The surface covered by this nanobody (VHH) was made mostly of β-strands, with a few loop residues at the margins, and mixed hydrophobic side chains with charged ones. It belonged to the ribosomal processing cysteine protease Prp from Bacillota. All structures and changes in binding described here came from computation, not experiment.

The target sequence, which may be one domain of the protein: MTRVTIFRQKGRIAGFSADGHTGFAEEGEDIVCSAVSAVTQTAVLGITEVLELPAAVEFDEARLYCMLEKGIAEAAWQKAELILETMAVGLRSIADSYGDYIKIIEREV

The starting nanobody: QVQLQESGGGLVQAGGSLRLSCAASGSISNIGEMGWYRQAPGKQREFVAISIGKETVDAGSVKGRFTISRDNAKNTVYLQMNSLEPEDTAVYYCNVFANSGDYWGQGTQVTVSA

The two are predicted to dock like this:
Amino acid sequence: MTRVTIFRQKGRIAGFSADGHTGFAEEGEDIVCSAVSAVTQTAVLGITEVLELPAAVEFDEARLYCMLEKGIAEAAWQKAELILETMAVGLRSIADSYGDYIKIIEREV
Amino acid sequence: QVQLQESGGGLVQAGGSLRLSCAASGSISNIGEMGWYRQAPGKQREFVAISIGKETVDAGSVKGRFTISRDNAKNTVYLQMNSLEPEDTAVYYCNVFANSGDYWGQGTQVTVSA
């Protein structure tokens, strides 16, 4: 199971983490794991490459973490928020179909 | 199987400090997130703090008063609780995400008297 955590600050999405493997199928055949990875990594690339915004990012074999840094201008924050909310909607859609393999939780930070 | 051993709870006066510990043992191939939750009587369990990789994230309600840390060599997570208030009274639960699964401690009581 992959655990996805959405971090919110006063209701506004500020970051996320995705931890663990889905366990839907073997590595290389796990379409659920591939879908989660694509959605989450695309969101990170949108923030870091397209918007060129600073974010704390950790990435390893079974974990992705992304948190927007403080001091980002409001207009830029709104664009990053749109990307992250789009990611969250995509992840919830996956969880609706594959709820035994992905769990999404929210945390107020 | 992963086993969690919590310690460090107890009774303390307002303004005091406590340090909680949670050690993970057993068949551990990968530990991800380690953290703390709490549940006061009649309330829902709430997030307190997590350690994930080199990062830490705290609940807004405890920001600046609680510090999470971990010792990866001992598979142990700590919660240093300072400036304790009666509203911090709760059962504190250790949570560890390991081997792509969630593990929960039995909980340790923290009681803060006025």

Residues are numbered sequentially along each chain, not by an antibody scheme. At the start, the binder's CDR2 covered a hydrophobic patch formed by target F7, Y65 and M67, while framework residues Y37 and F47 rested on target R107. Binder E33 in CDR1 formed salt bridges with target R3 and R107, and CDR3 lay over target R3, D19 and G20. Each step altered the binder and was compared with the best design so far.

The first step was N30->R/D58->P. Relative to the starting design, predicted affinity was raised. In CDR1, N30 had only grazed target A62, whereas arginine packed against it and formed a salt bridge with target D19. That pairing plausibly outweighed its closeness to the positive target R63 and the loss of binder S100's hydrogen bonds. The CDR2 proline only brushed target V109. Neither substitution could be credited alone, and both were carried forward.

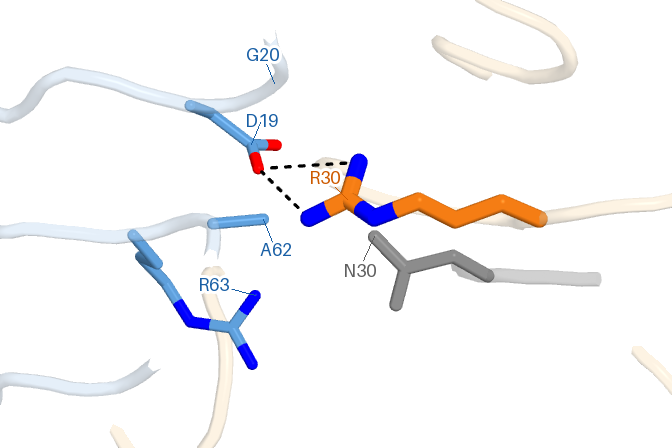
N30->R beside target D19, A62 and R63, with the old side chain in gray, the new one in orange and target residues in blue. Each close-up shows one of several predicted models, with close polar atoms joined by dashes; the text goes by what most predictions agree on, which may be fewer bonds.

In silico, I52->F lowered affinity for the target. This CDR2 isoleucine had packed against target R63, and phenylalanine added target S17 and Y65, while binder E33 regained a salt bridge to target R107. The extra contacts did not explain the decline, although the ring may have been an awkward fit. Isoleucine stayed.

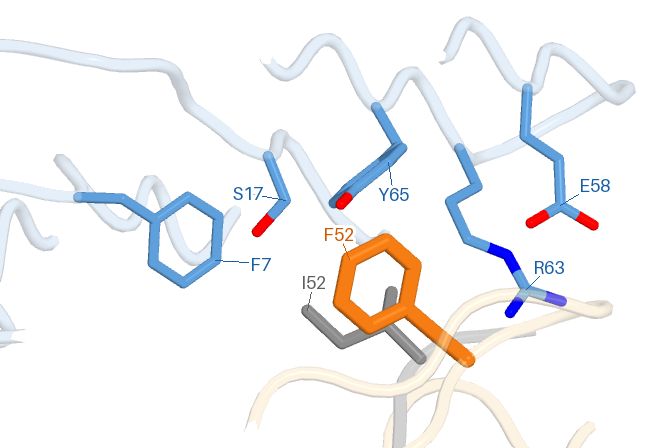
I52->F with target S17, R63 and Y65.

With I52->P/D102->L in place, the binder was predicted to outbind the best design so far. Proline left target R63 to pack on S17 and Y65. In CDR3, leucine replaced a salt bridge to target R3 with packing against the same arginine, whose long stem offers a nonpolar surface.

Elsewhere, binder E55 gained a salt bridge with target R63, binder R30 no longer sat near that arginine, and binder G60 formed a backbone hydrogen bond with target E108. Binder K54 and N95 each lost a hydrogen bond. Better charge pairing around target R63 may have driven the gain, and both substitutions were kept.

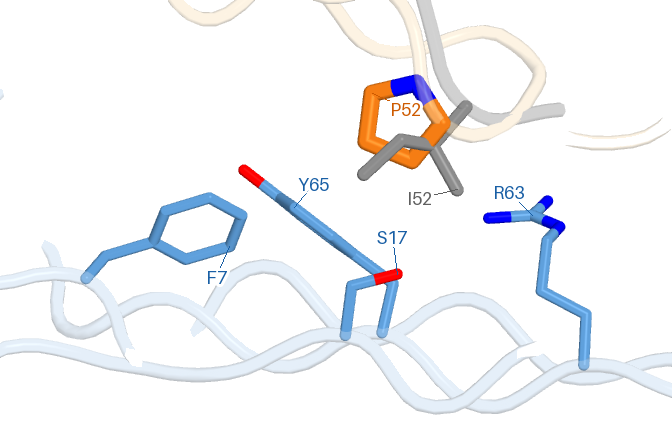
I52->P with target F7, S17, R63 and Y65.

Following F97->N, the binder was expected to bind about as strongly as before. The CDR3 phenylalanine had packed on target R3, D19 and G20, whereas asparagine made a hydrogen bond to D19. The polar contact apparently made up for the lost packing, but with no clear gain, F97 remained.

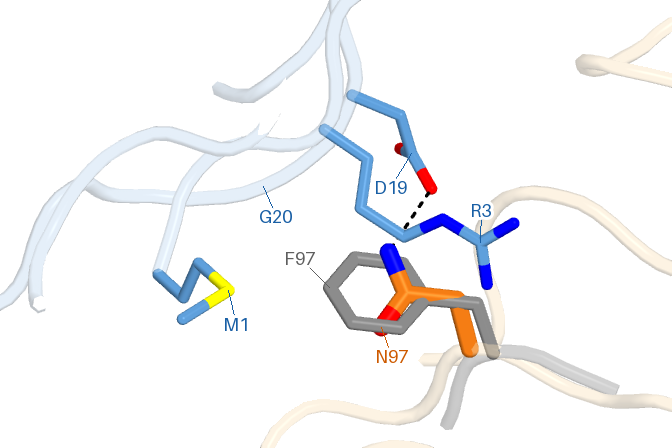
F97->N with target R3, D19 and G20.

Next came P58->Y/G101->R, and predicted affinity fell sharply. Tyrosine, like proline, only skimmed target V109, and CDR3 position 101 had no lasting contact before or after. However, binder G60 lost its backbone bond to target E108, and binder R30 again approached target R63. The damage was probably indirect, perhaps through altered loop shape, and the pair was dropped.

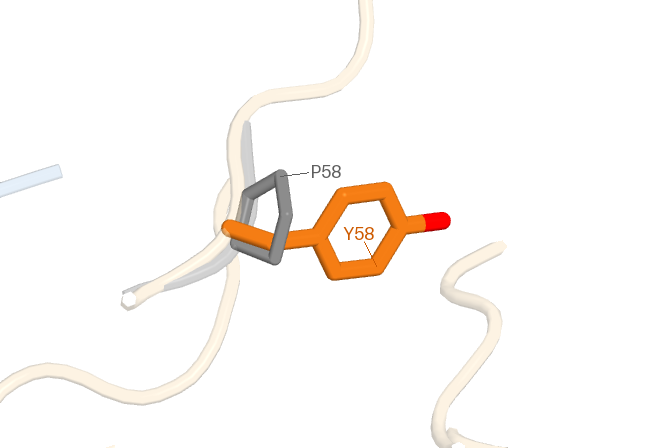
P58->Y, with no target residue near enough to be drawn.

P52->V/F97->Y greatly lowered computed affinity and was discarded. Proline had lain against target S17 and Y65, and phenylalanine against target R3, D19 and G20. The variant could not be placed reliably on the target, so its contacts were unknown. Two modest-looking changes had together unsettled the prediction.

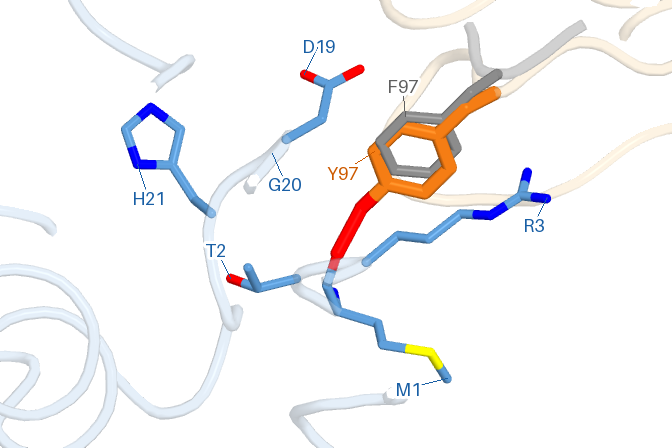
F97->Y with target R3, D19, G20 and H21.

With R30->N/E55->G, the binder appeared in the model to fall far short of the best design so far. The pair removed two salt bridges, from binder R30 to target D19 and from binder E55 to target R63, along with the side chain that packed on target E58 and Y65. Those losses offered a likely reason, though no dependable complex emerged to confirm it. Both charged residues were retained.

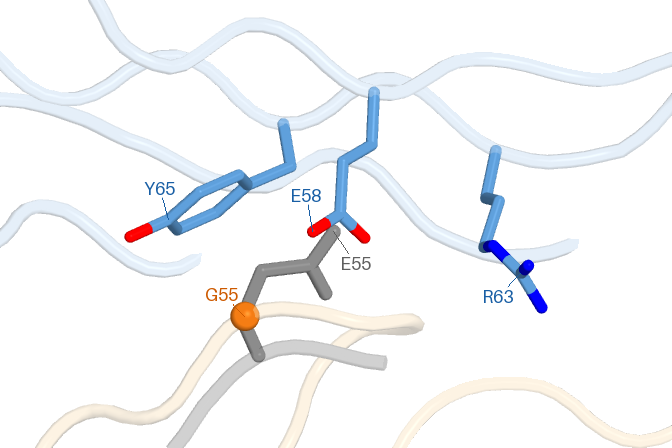
E55->G with target E58, R63 and Y65.

Following N99->D, the binder was predicted to bind more strongly. Neither side chain at this CDR3 position touched the target consistently, and the only contact change was that binder K63 no longer lay near the similarly charged target K70. That hardly accounted for the gain, which may have reflected loop shape or longer-range electrostatics. D99 was carried forward.

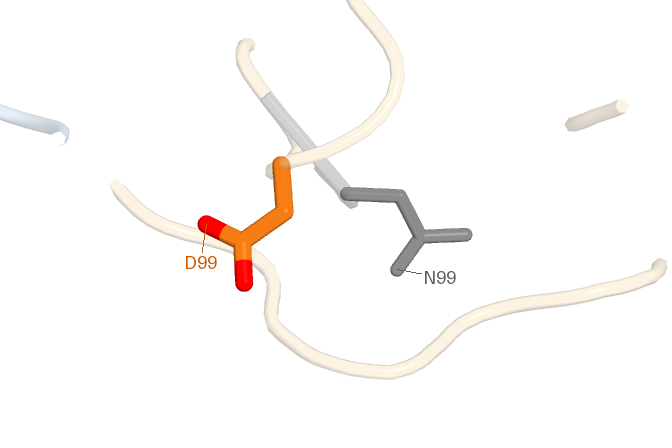
N99->D, with no target residue within drawing distance.

The next step, V57->L/L102->K, lowered predicted affinity steeply. The CDR2 valine had nestled against target F7, M67 and V109, and L102 against target R3. Leucine may have crowded the hydrophobic patch, and lysine would have brought a positive charge beside an arginine. The binding geometry was too uncertain to test either idea, and the pair was rejected.

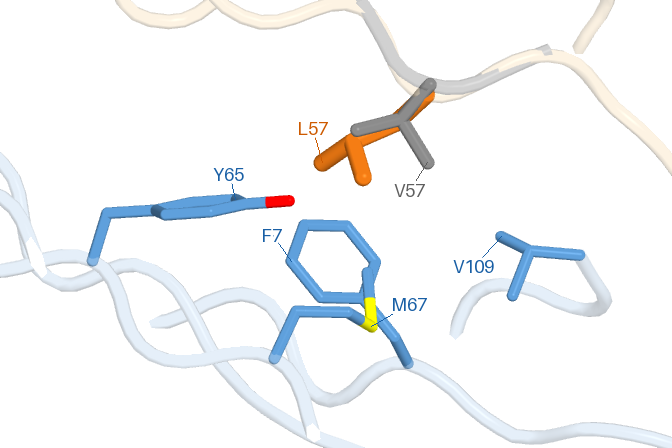
V57->L overlaid on the earlier design's pose, with target F7, Y65, M67 and V109.

By calculation, G32->L/F97->K weakened binding greatly and was also set aside. G32 in CDR1 had made only glancing contact with target D19, and F97 had packed on target R3 and D19. No trustworthy placement was found for the variant. Leucine may have lacked room, or lysine may have been repelled by target R3.

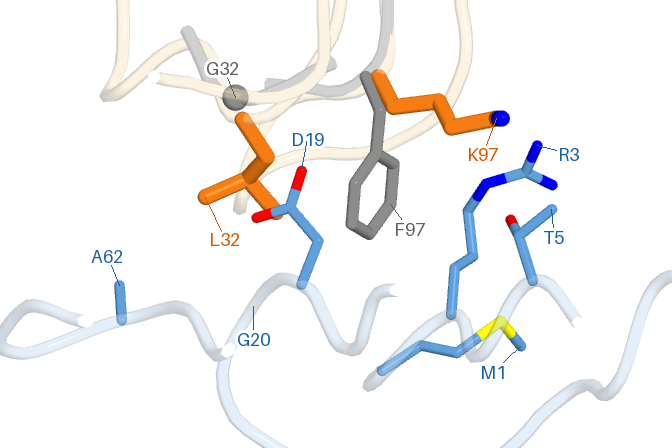
G32->L/F97->K superimposed on the earlier design's pose, with target R3, D19 and G20.

With G53->Y in place, the binder was expected to underperform the best design so far. This CDR2 glycine had scarcely reached target R63, and tyrosine packed against it. The neighboring binder K54, however, lost both its packing and its salt bridge with target E58. The new contact seemed to cost a more valuable one next door, so glycine stayed.

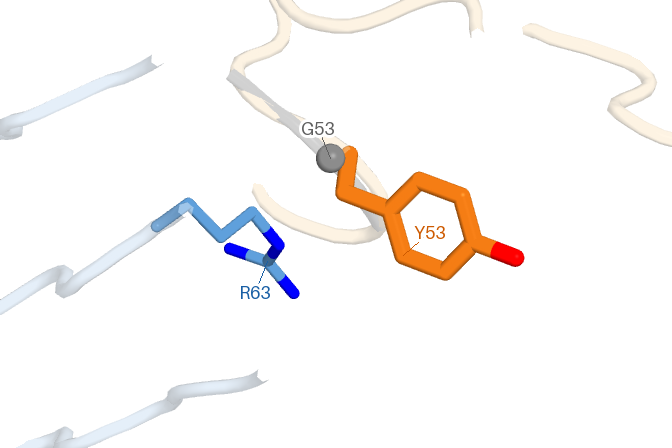
G53->Y beside target R63.

Following E55->F, modelled binding was much weaker. Glutamate might have looked misplaced so close to the acidic target E58, and phenylalanine removed that repulsion while packing on target A56, E58 and Y65. But the salt bridge to target R63 vanished, and like charges drew together again: binder R30 with target R63, and binder K63 with target K70. This single substitution suggested that the negative charge was worth more than added packing, and E55 was kept.

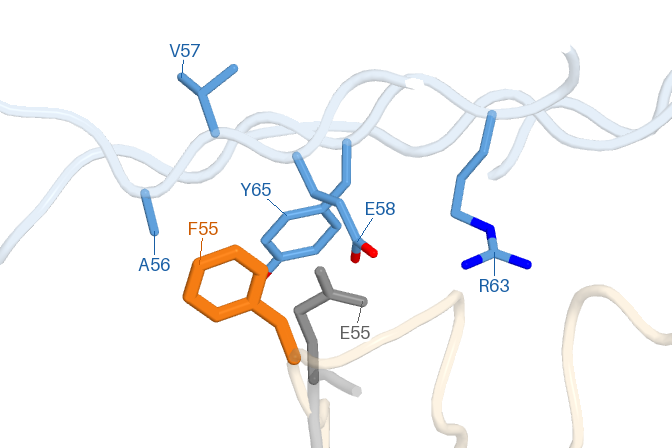
E55->F with target A56, E58, R63 and Y65.

Then came E55->P/F97->L, for which predicted affinity was far lower. Proline still packed on target E58 and Y65 but could not pair with R63. The binder shifted, and leucine touched target R3 and I105 instead of R3 and D19. Binder R30 left target A62 and gained hydrogen bonds near the target's N-terminus, beside the like-charged R3. Binder E33 lost its backbone bond to target D19, and binder Y37 its packing on target R107. The new arrangement seemed a poor trade and was not pursued.

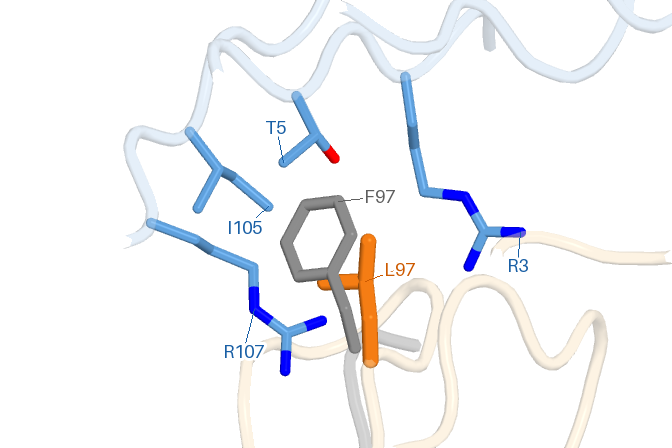
F97->L with the old binder laid onto the new pose, showing target R3, T5, I105 and R107.

In silico, E33->S/L102->Y brought a large drop in affinity. Both original residues had engaged target R3, glutamate through a salt bridge and leucine through packing, and E33's backbone had also bonded to target D19. Serine could not supply the charge, a possible cause, but the predicted complex was too doubtful to inspect. Neither substitution was kept.

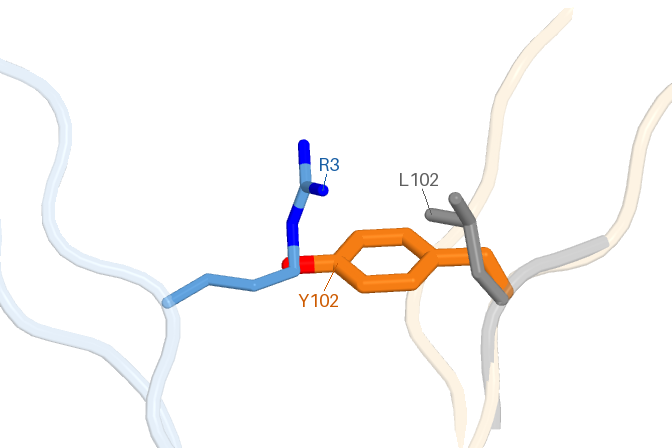
L102->Y overlaid on the earlier design's pose, beside target R3.

With G32->R/G53->E, the binder was predicted to trail the best design so far by a wide margin. The glycines had lightly touched target D19 and R63, respectively, so each new charge looked complementary on paper. Yet the model settled on no convincing complex, and the pair was dropped. An opposite charge nearby may be of little use where a long side chain cannot fit.

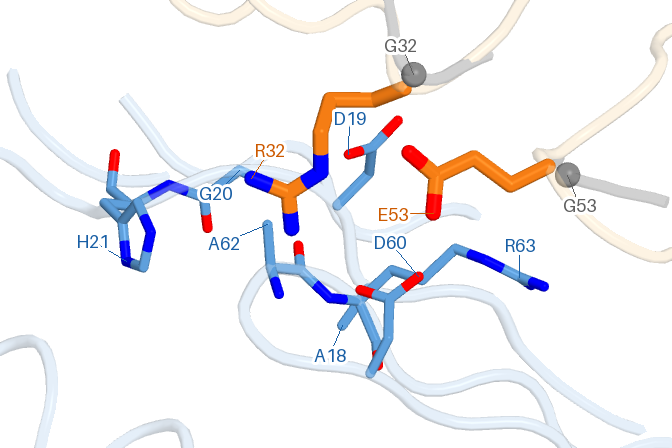
G32->R/G53->E superimposed on the earlier design's pose, with target D19, D60, A62 and R63.

Following G53->I, the binder was expected to bind far more weakly. Unlike glycine, isoleucine packed on target E58, R63 and L64, but the whole binder moved. Binder E33 gave up its backbone bond to target D19 for contacts with T5, binder Y37 lost its hydrogen bond to target R107, and binder R30 moved from target A62 toward R3. As with tyrosine, bulk here apparently displaced better interactions, and glycine remained.

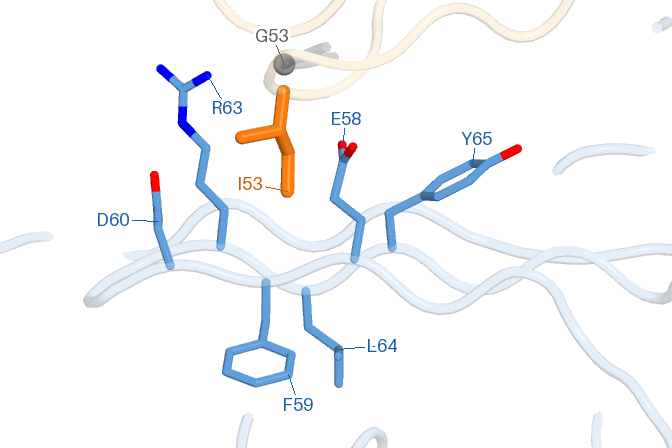
G53->I with target E58, R63, L64 and Y65.

The pair F97->Y/L102->F lowered predicted affinity. Tyrosine packed on target G20 in place of R3 and D19, while phenylalanine touched target R3 much as leucine had. The lost packing at position 97 may have mattered, since no hydrogen bond replaced it as one had with asparagine. The two effects could not be separated, and both substitutions were discarded.

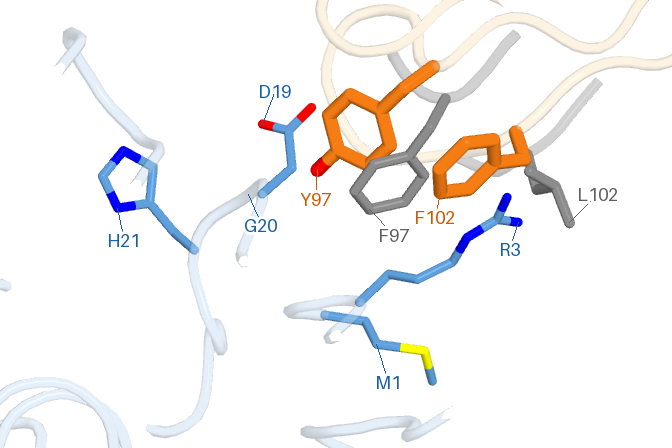
F97->Y/L102->F with target R3, D19 and G20.

P58->S reduced computed affinity. Serine, like proline, made only marginal contact with target V109, and binder V57 even gained packing on target Y65. The contacts gave no explanation, but proline restricts the backbone and may have helped hold this stretch in shape. It was retained.

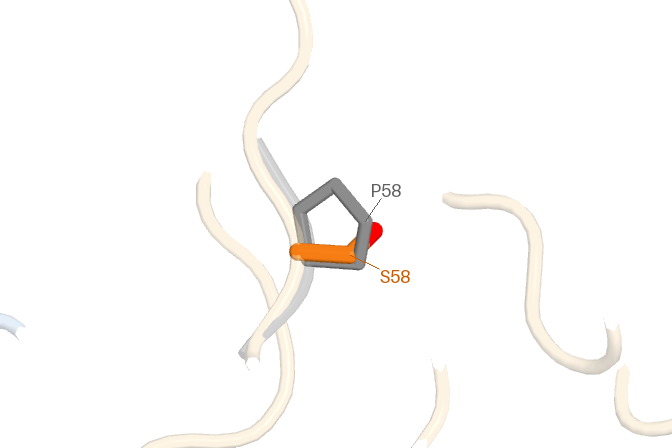
P58->S, with no target residue close enough to be shown.

The best design overall therefore carried N30->R/I52->P/D58->P/N99->D/D102->L. It was predicted to bind far better than the starting nanobody, with a confidently modelled interface.

Its sequence: QVQLQESGGGLVQAGGSLRLSCAASGSISRIGEMGWYRQAPGKQREFVAISPGKETVPAGSVKGRFTISRDNAKNTVYLQMNSLEPEDTAVYYCNVFADSGLYWGQGTQVTVSA

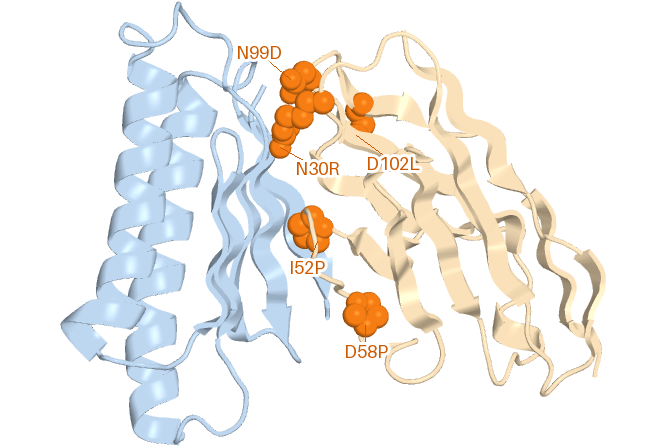
The whole final complex, with the target in pale blue, the binder in pale orange and side chains that differ from the start as orange spheres.

Against this target, the predictions favored compact nonpolar side chains on the hydrophobic patch: binder I50 on target F7, P52 on target S17 and Y65, and V57 on target F7, M67 and V109. Around it they favored matched charges, with binder R30, E33, K54 and E55 pairing with target D19, R3, E58 and R63, respectively. The case for E55 was the clearest, because it was also replaced on its own. Binder Y37 and F47 covered target R107 and binder G60 bonded to the backbone of target E108, though none was varied. Beside target R3 and D19, position 97 accepted phenylalanine or a hydrogen-bonding asparagine, and leucine served at 102 against R3. Proline at 58 and aspartate at 99 were preferred despite little or no contact.

The predictions argued against bulk at binder position 53, phenylalanine at 52 and loss of the acid at 55. Less certainly, because they were tried only in pairs, they disfavored large side chains at 32, leucine at 57, serine at 33 and lysines facing target R3. Added packing repeatedly failed to help when it disturbed the surrounding salt bridges and hydrogen bonds.